The starting design is a 94-residue minibinder that lays three helices against the strands and loops of its target, a bacterial multi-ubiquitin domain-containing protein. All structures and binding effects described here come from computational prediction, not from experiment.

Target sequence: MSNEHAKNGNDFTPIIIDNKPYKAPKSPMTGSELRALAVPPIASDYELWLEMPGDDDDKIADNQAVELKPGMHFYSVLGQINPGASDGTL

Starting design: SEYELVDGLREYYNEVGAGAFDKEMALRLLRVYQFMAREAMEEGDVEAAFEIARNAGEKILEKASKYASPEEREELEREFEEFMRELEEMERRQ

A model of the two together, with the target as the first chain:
Amino acid sequence: MSNEHAKNGNDFTPIIIDNKPYKAPKSPMTGSELRALAVPPIASDYELWLEMPGDDDDKIADNQAVELKPGMHFYSVLGQINPGASDGTL
Amino acid sequence: SEYELVDGLREYYNEVGAGAFDKEMALRLLRVYQFMAREAMEEGDVEAAFEIARNAGEKILEKASKYASPEEREELEREFEEFMRELEEMERRQ
């Protein structure tokens, strides 16, 4: 596999995760990719959320692609009390 | 350590929720936005720097208008105006 580079062209998107700044290497990124970008990585028993204008923030699923814009603010919340499951199904 | 600090901020968000306002948290977030915008400006990405600042204002000042006291809102507005003035000065020095 010769071309794994997705960073050709230097398009980094500055974002915030849990009050820390990160340079996202591509857009869009999935919830799983955003979790892995964080240092330390966001563990599966935390939910990933995107702060939205107004009163209702978006919960980001692991496979959900998010188009990134400079200054987007993500945060993690301990969301499940049931160990071992974080699947987005109610 | 940094890990402990991050955990403390996560716990705070769990308790306060997305619709609540806390001036100390707003100021901490503003400082993160300021750092990011300055870094973008130093890297030559003027457009990103101002987009970061605009997003900061829309999010922080909008919540302040709903939940903060008039005095808290005015303080945040002054901080934001200084932030914008600094970015404009940095742009002119580029």

On binder helix 1, R10 forms a salt bridge with target D18. Helix 2 sets V32, Y33, F35 and M36 against a hydrophobic patch formed by target P14, I15, I16 and P21, while its E39 and E43 pair with target K23. Helix 3 covers target P70 and uses K63 and K66 to bridge to target E51 and D55. Each mutant is built on the best design so far, called the baseline, and compared with it.

## Mutant 1: Y13->H/V32->G

Binder Y13 rests against target H73 and Y75, and binder V32 against target I16 and P21. Under Y13->H/V32->G, predicted affinity drops sharply. The mutant has no reliably placed complex. Glycine removes a hydrophobic side chain and tends to loosen helices, but its effect cannot be separated from that of the histidine.

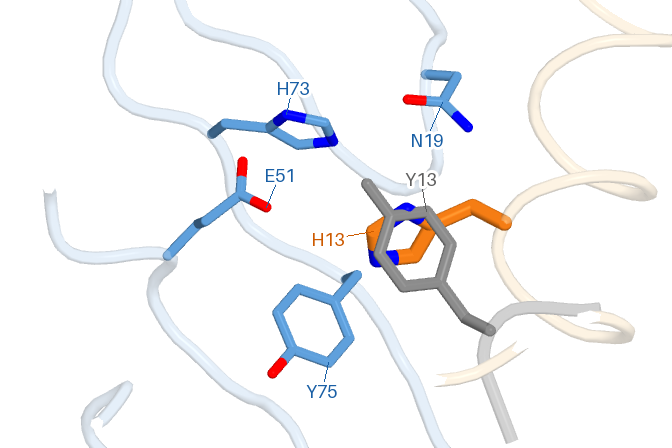
Y13->H, with the old side chain in gray, the new one in orange, and target N19, E51, H73 and Y75 in blue. The close-ups each come from a single predicted structure, whose polar contacts are dashed; the description keeps to bonds found in a majority of the models.

## Mutant 2: M25->F

Binder M25, on helix 2, only grazes target N19. Next to the baseline, the M25->F mutant is predicted to bind worse. The phenylalanine finds no lasting partner, and the distant salt bridge from binder K66 to target D55 disappears. The local contacts offer no clear explanation.

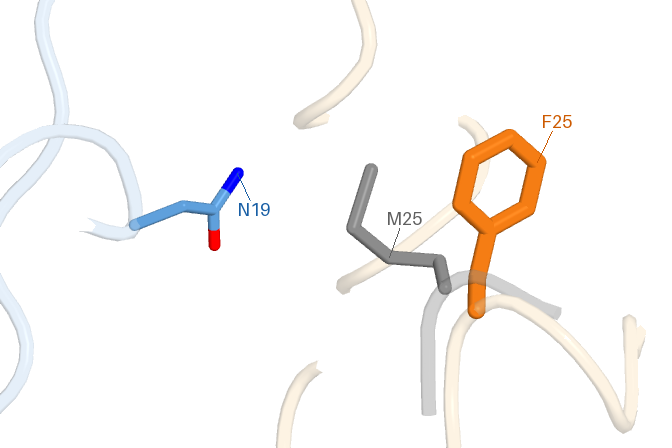
M25->F, shown with target N19.

## Mutant 3: E39->M

Binder E39 forms a salt bridge with target K23. Applied to this binder, E39->M is predicted to be highly detrimental to binding. No dependable binding arrangement emerges. Methionine offers similar reach without the charge, which suggests that the ion pair helps position helix 2.

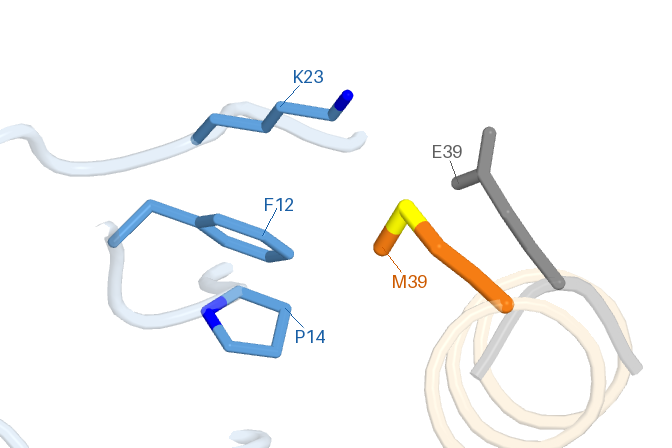
E39->M, shown with target F12, P14 and K23.

## Mutant 4: R10->N/A18->D

Binder R10 pairs with target D18, leans on Y46 and hydrogen-bonds to S76, while binder A18 lies in a loop without stable target contact. What R10->N/A18->D does is greatly reduce predicted binding. The binder's placement becomes uncertain. Short, neutral asparagine probably cannot stand in for arginine, although the added aspartate may also contribute.

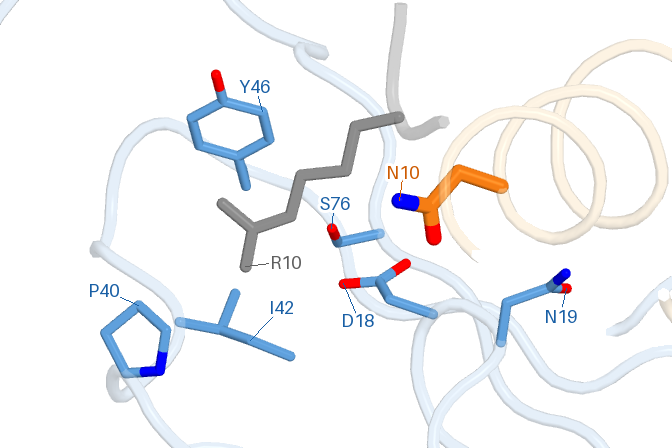
R10->N, with the mutant laid onto the baseline's pose beside target D18, Y46 and S76.

## Mutant 5: A48->E/K59->S

On binder helix 3, A48 touches target P70 and K59 lies against target E51. Under A48->E/K59->S, computed affinity falls steeply. The complex is too uncertain to assign new contacts. Both replacements make the helix more negative, but their individual effects are unresolved.

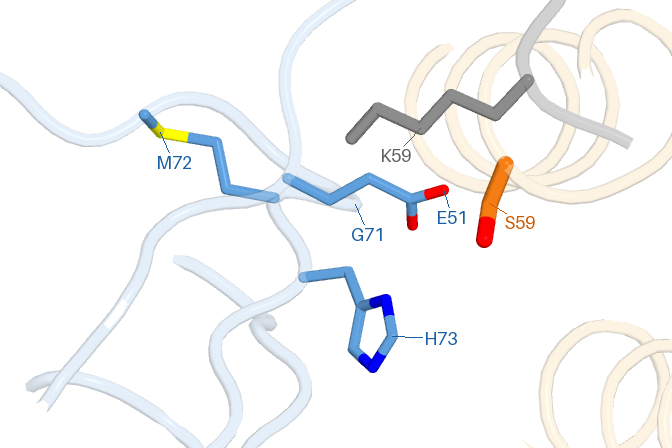
K59->S, with the mutant laid onto the baseline's pose beside target E51, G71, M72 and H73.

## Mutant 6: L9->Y

Binder L9, on helix 1, makes only glancing contact with target N19. Compared with the baseline, the L9->Y mutant is predicted to bind better. The tyrosine settles against target N19, probably because its larger ring spans a gap that leucine leaves. This mutant becomes the baseline.

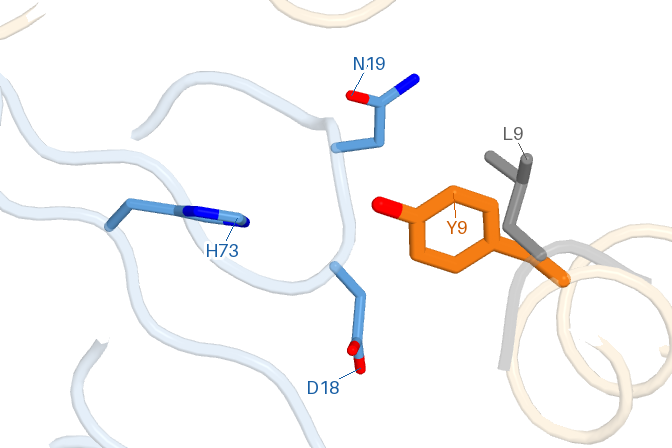
L9->Y, shown with target D18, N19 and H73.

## Mutant 7: E58->M/K63->N

Binder E58 brushes target P53, and binder K63 pairs with target E51. In this design, E58->M/K63->N is predicted to be very harmful to binding. M58 rests on target P53, but N63 has no stable partner and the binder shifts. Binder K59 now bridges to target E51, while binder Y13, L29 and Y33 lose interactions with target Y75, I16 and G71, respectively. These scattered losses plausibly outweigh the gains.

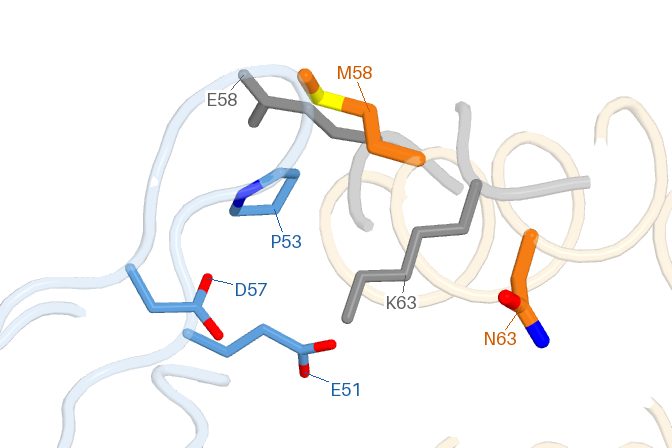
E58->M/K63->N, shown with target E51, P53 and D57.

## Mutant 8: M36->W/E62->A

Binder M36 sits on the hydrophobic patch, while binder E62 touches target P53 and hydrogen-bonds to the G54 backbone. The effect of M36->W/E62->A is a large reduction in modelled binding. W36 spreads over target F12, P14, P21, Y22 and K23 and hydrogen-bonds to the I15 backbone, but both salt bridges to target K23 vanish. A62 only skims target P53. Crowding by tryptophan, the missing glutamate hydrogen bond, or both may be responsible.

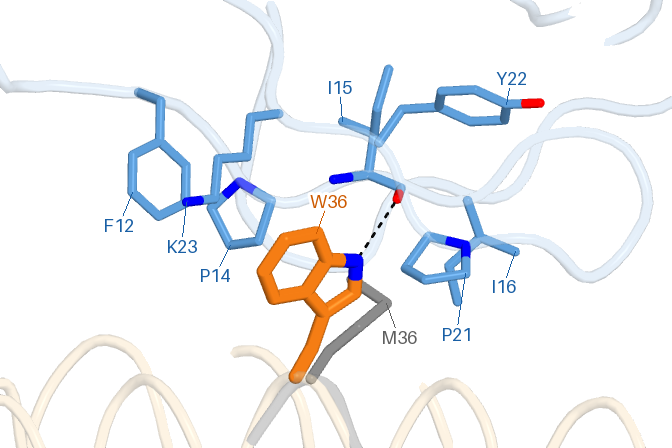
M36->W, shown with target F12, P14, I15, P21 and K23.

## Mutant 9: V32->P

Binder V32 contacts target I16 and P21 from within helix 2. Under V32->P, expected affinity goes down markedly. No trustworthy complex results. Proline lacks the backbone hydrogen-bond donor that a helix uses and may distort helix 2 in this particular sequence.

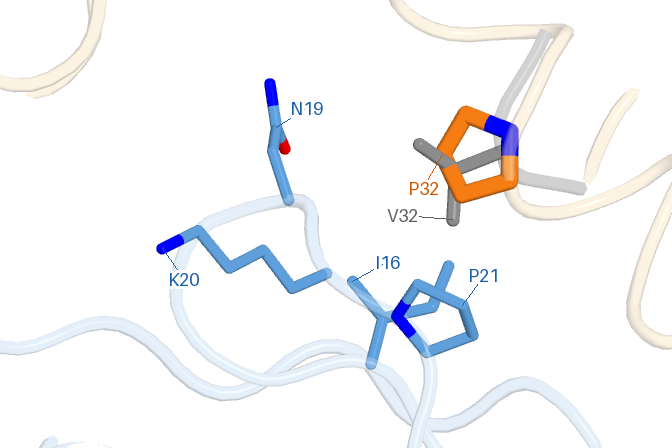
V32->P, shown with target I16, N19, K20 and P21.

## Mutant 10: A18->G/E43->R

Binder A18 has no regular target partner, whereas binder E43 pairs with target K23. Next to the baseline, A18->G/E43->R is predicted to bind about equally well, and it is not retained. G18 stays unengaged, and R43 trades the salt bridge for contact with target F12. Binder Y9 gains a hydrogen bond to target H73 as binder Y33 loses one to target G71, so the changes may cancel.

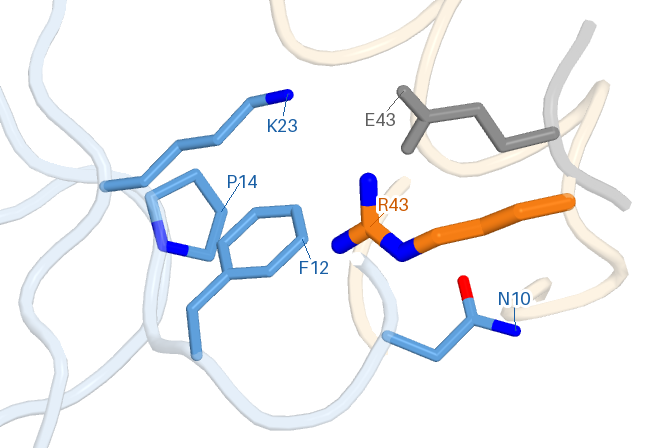
E43->R, shown with target N10, F12, P14 and K23.

## Mutant 11: Y9->Q/L29->A

Binder Y9 lies against target N19, and binder L29 against target I16 and H73. Applied here, Y9->Q/L29->A is predicted to be strongly detrimental to binding. Q9 keeps its contact, but A29 merely grazes target N19, and binder E62 loses its hydrogen bond to target G54. Reduced hydrophobic cover is a likely cost, though removing the tyrosine may matter too.

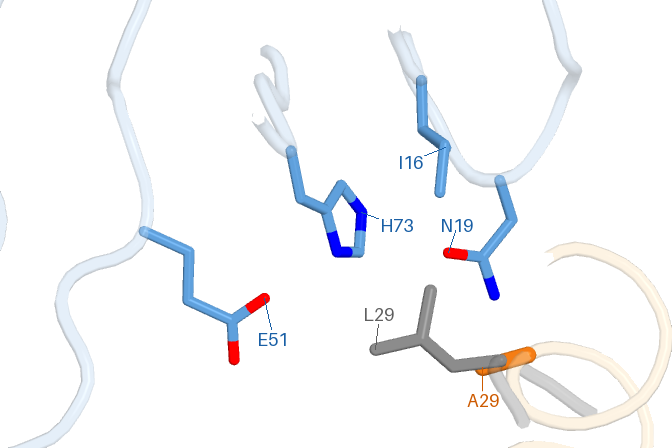
L29->A, shown with target I16, N19, E51 and H73.

## Mutant 12: M36->L/K59->S

Binder M36 covers target P14, I15, I16 and P21, and binder K59 rests against target E51. What M36->L/K59->S does is boost predicted binding. L36 covers the same patch and S59 hydrogen-bonds to target E51, although binder Y33 loses its bond to the target G71 backbone. The gain could reflect leucine's lower flexibility, the serine hydrogen bond, or both. The two replacements join Y9 in the baseline.

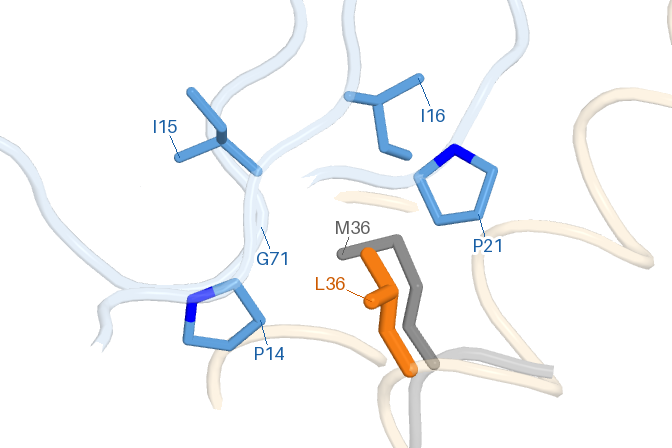
M36->L, shown with target P14, I15, I16, P21 and G71.

## Mutant 13: V32->P/A48->E

Binder V32 meets target I16 and P21, and binder A48 meets target P70. Under V32->P/A48->E, modelled affinity goes down. P32 touches target I16 and N19, and E48 touches target P14 and P70. Binder L29 leaves target I16 and H73, while binder Y9 and Y33 engage H73 and binder R28 gains a backbone hydrogen bond with target N19. Either this rearrangement or the charge beside two target prolines could account for the decline.

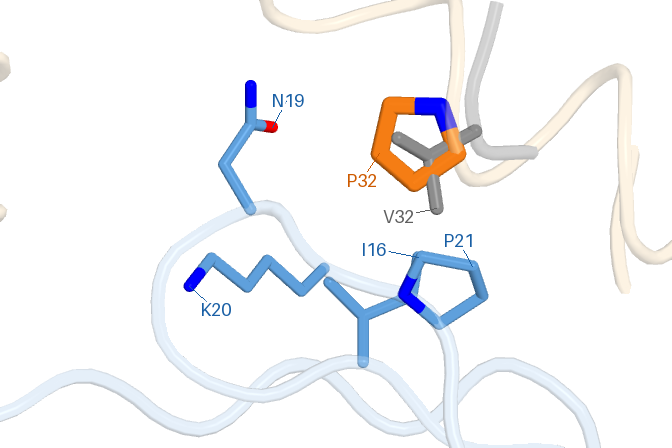
V32->P, shown with target I16, N19, K20 and P21.

## Mutant 14: V32->P/N55->R

Binder V32 sits on target I16 and P21, while binder N55 hydrogen-bonds to the target P70 backbone and touches G71. Relative to the baseline, V32->P/N55->R is predicted to bind about as well, and it is not retained. Binder R28, L29, P32 and Y33 rearrange their contacts as in mutant 13. R55 keeps the asparagine's interactions and also reaches target M72, possibly offsetting a cost of proline. Tolerance of P32 thus appears to depend on the surrounding sequence.

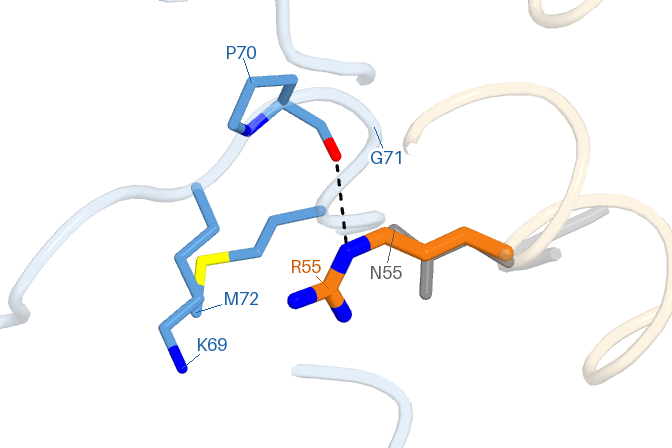
N55->R, shown with target K69, P70, G71 and M72.

## Mutant 15: R10->K/L29->K

Binder R10 engages target D18 and S76, and binder L29 covers target I16 and H73. On this baseline, R10->K/L29->K is predicted to be detrimental to binding. The binder moves, leaving K10 without a steady partner, while K29 pairs with target E51 and touches H73. Lysine may not reproduce arginine's hydrogen-bond geometry, or the new salt bridge may draw the binder out of place.

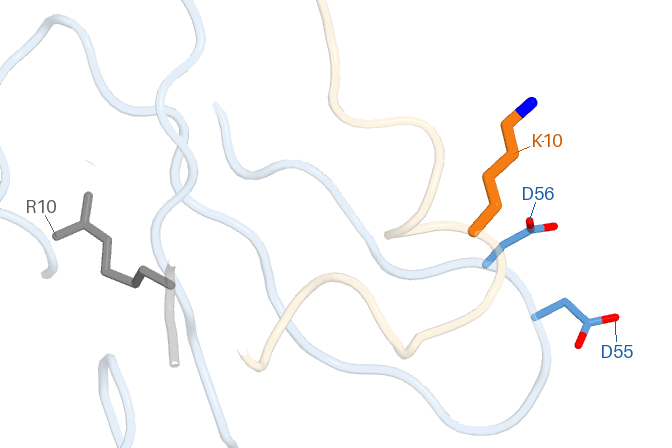
R10->K, with the old binder laid onto the new pose beside target D55 and D56.

## Mutant 16: L36->M/S59->A

Binder L36 occupies the hydrophobic patch, and binder S59 hydrogen-bonds to target E51. The effect of L36->M/S59->A is to cut computed binding severely. Methionine reaches the same residues as leucine, but A59 scarcely meets target E51, and binder I52 loses contact with target G71. The result is consistent with a useful serine hydrogen bond, though the two positions again change together.

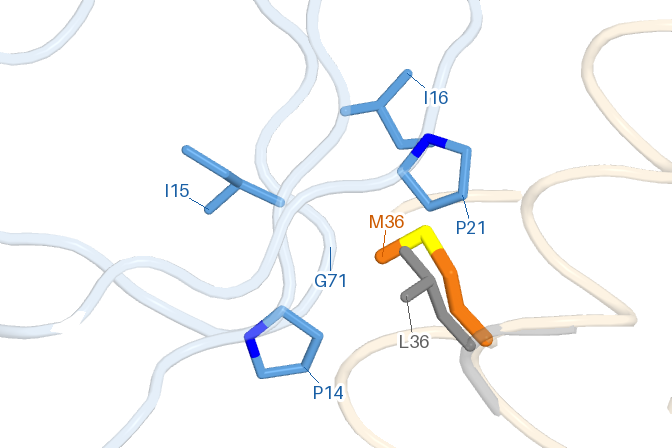
L36->M, shown with target P14, I15, I16, P21 and G71.

## Mutant 17: A48->E

Binder A48 places its methyl group against target P70. Under A48->E alone, predicted affinity decreases. E48 touches target P14 and P70, binder E58 gains contact with target P53, and binder K66 loses its bridge to target D55. A carboxylate probably suits this nonpolar spot poorly, in keeping with mutants 5 and 13.

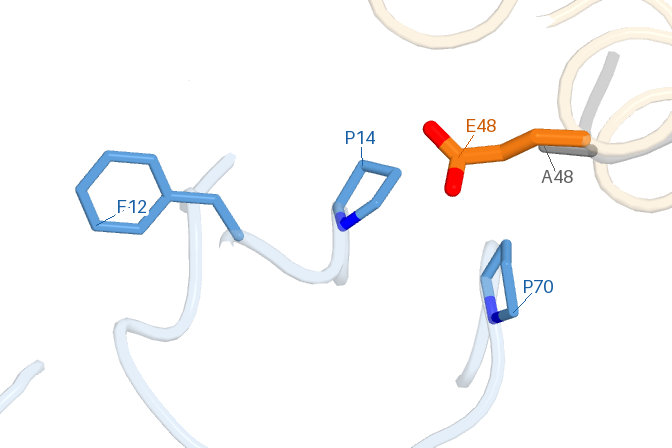
A48->E, shown with target F12, P14 and P70.

## Mutant 18: F35->W/E39->R

Binder F35 lies on target P21, and binder E39 pairs with target K23. Next to the baseline, F35->W/E39->R is expected to bind far worse. W35 stays on target P21, but R39 brings a positive charge close to target K23. Binder E58 and K66 change as in mutant 17. Replacing attraction with repulsion is a likely cause, given mutant 3, although tryptophan's share is unknown.

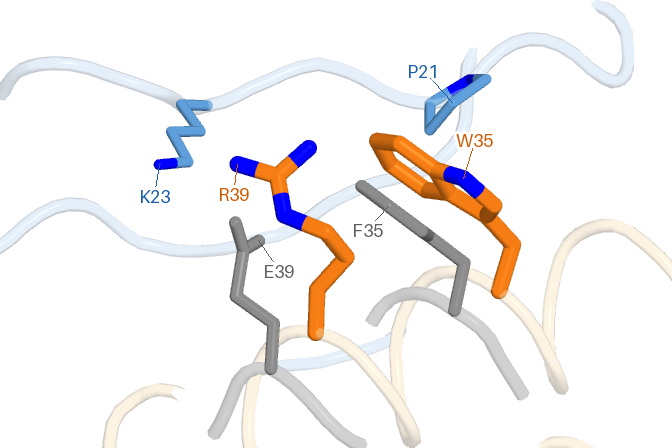
F35->W/E39->R, shown with target P21 and K23.

## Mutant 19: E51->G

The binder's own E51, on helix 3, rests against target P70. Applied to this binder, E51->G is predicted to be very damaging to binding. Glycine makes no lasting contact, binder I52 leaves target P14, and binder E43 loses its bridge to target K23. A more flexible helix could explain why the losses spread.

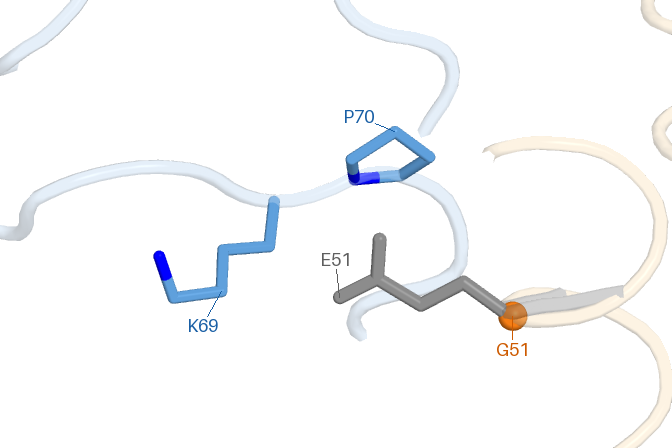
Binder E51->G, shown with target K69 and P70.

## The final design and the target's preferences

The best design is mutant 12, which carries L9->Y/M36->L/K59->S. It has a confidently modelled interface and is predicted to bind far better than the starting design.

Final design: SEYELVDGYREYYNEVGAGAFDKEMALRLLRVYQFLAREAMEEGDVEAAFEIARNAGESILEKASKYASPEEREELEREFEEFMRELEEMERRQ

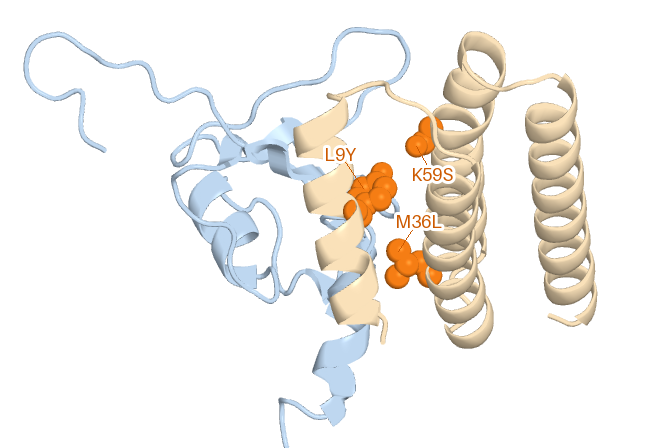
The whole final complex, with the target in pale blue, the binder in pale orange and side chains that differ from the start as orange spheres.

The predictions favor a hydrophobic face on binder helix 2, with L29, V32, Y33, F35 and L36 covering the region around target I16 and P21. On helix 3, they favor small, nonpolar A48 with binder E51 and I52 against target P70, and a donor at position 55 for that proline's backbone carbonyl. Tyrosine is preferred to leucine at binder position 9, although it is not among the final design's steady contacts.

Around this core, they favor complementary polar groups: binder R10 for target D18 and S76, binder E39 for target K23, and binder K63 and K66 for target E51 and D55. Binder S59, which hydrogen-bonds to target E51, is favored in combination with L36. Binder E43 appears more replaceable than E39.

The single replacements argue against removing the acid at binder position 39 or introducing glutamate at 48, phenylalanine at 25 or glycine at 51, and proline at 32 is risky. With less certainty, the paired replacements argue against shrinking binder Y13, L29 or V32, placing tryptophan at 36, or giving up R10 or K63. Overall, the predictions favor modest refinements that preserve both the hydrophobic core and the salt bridges around it.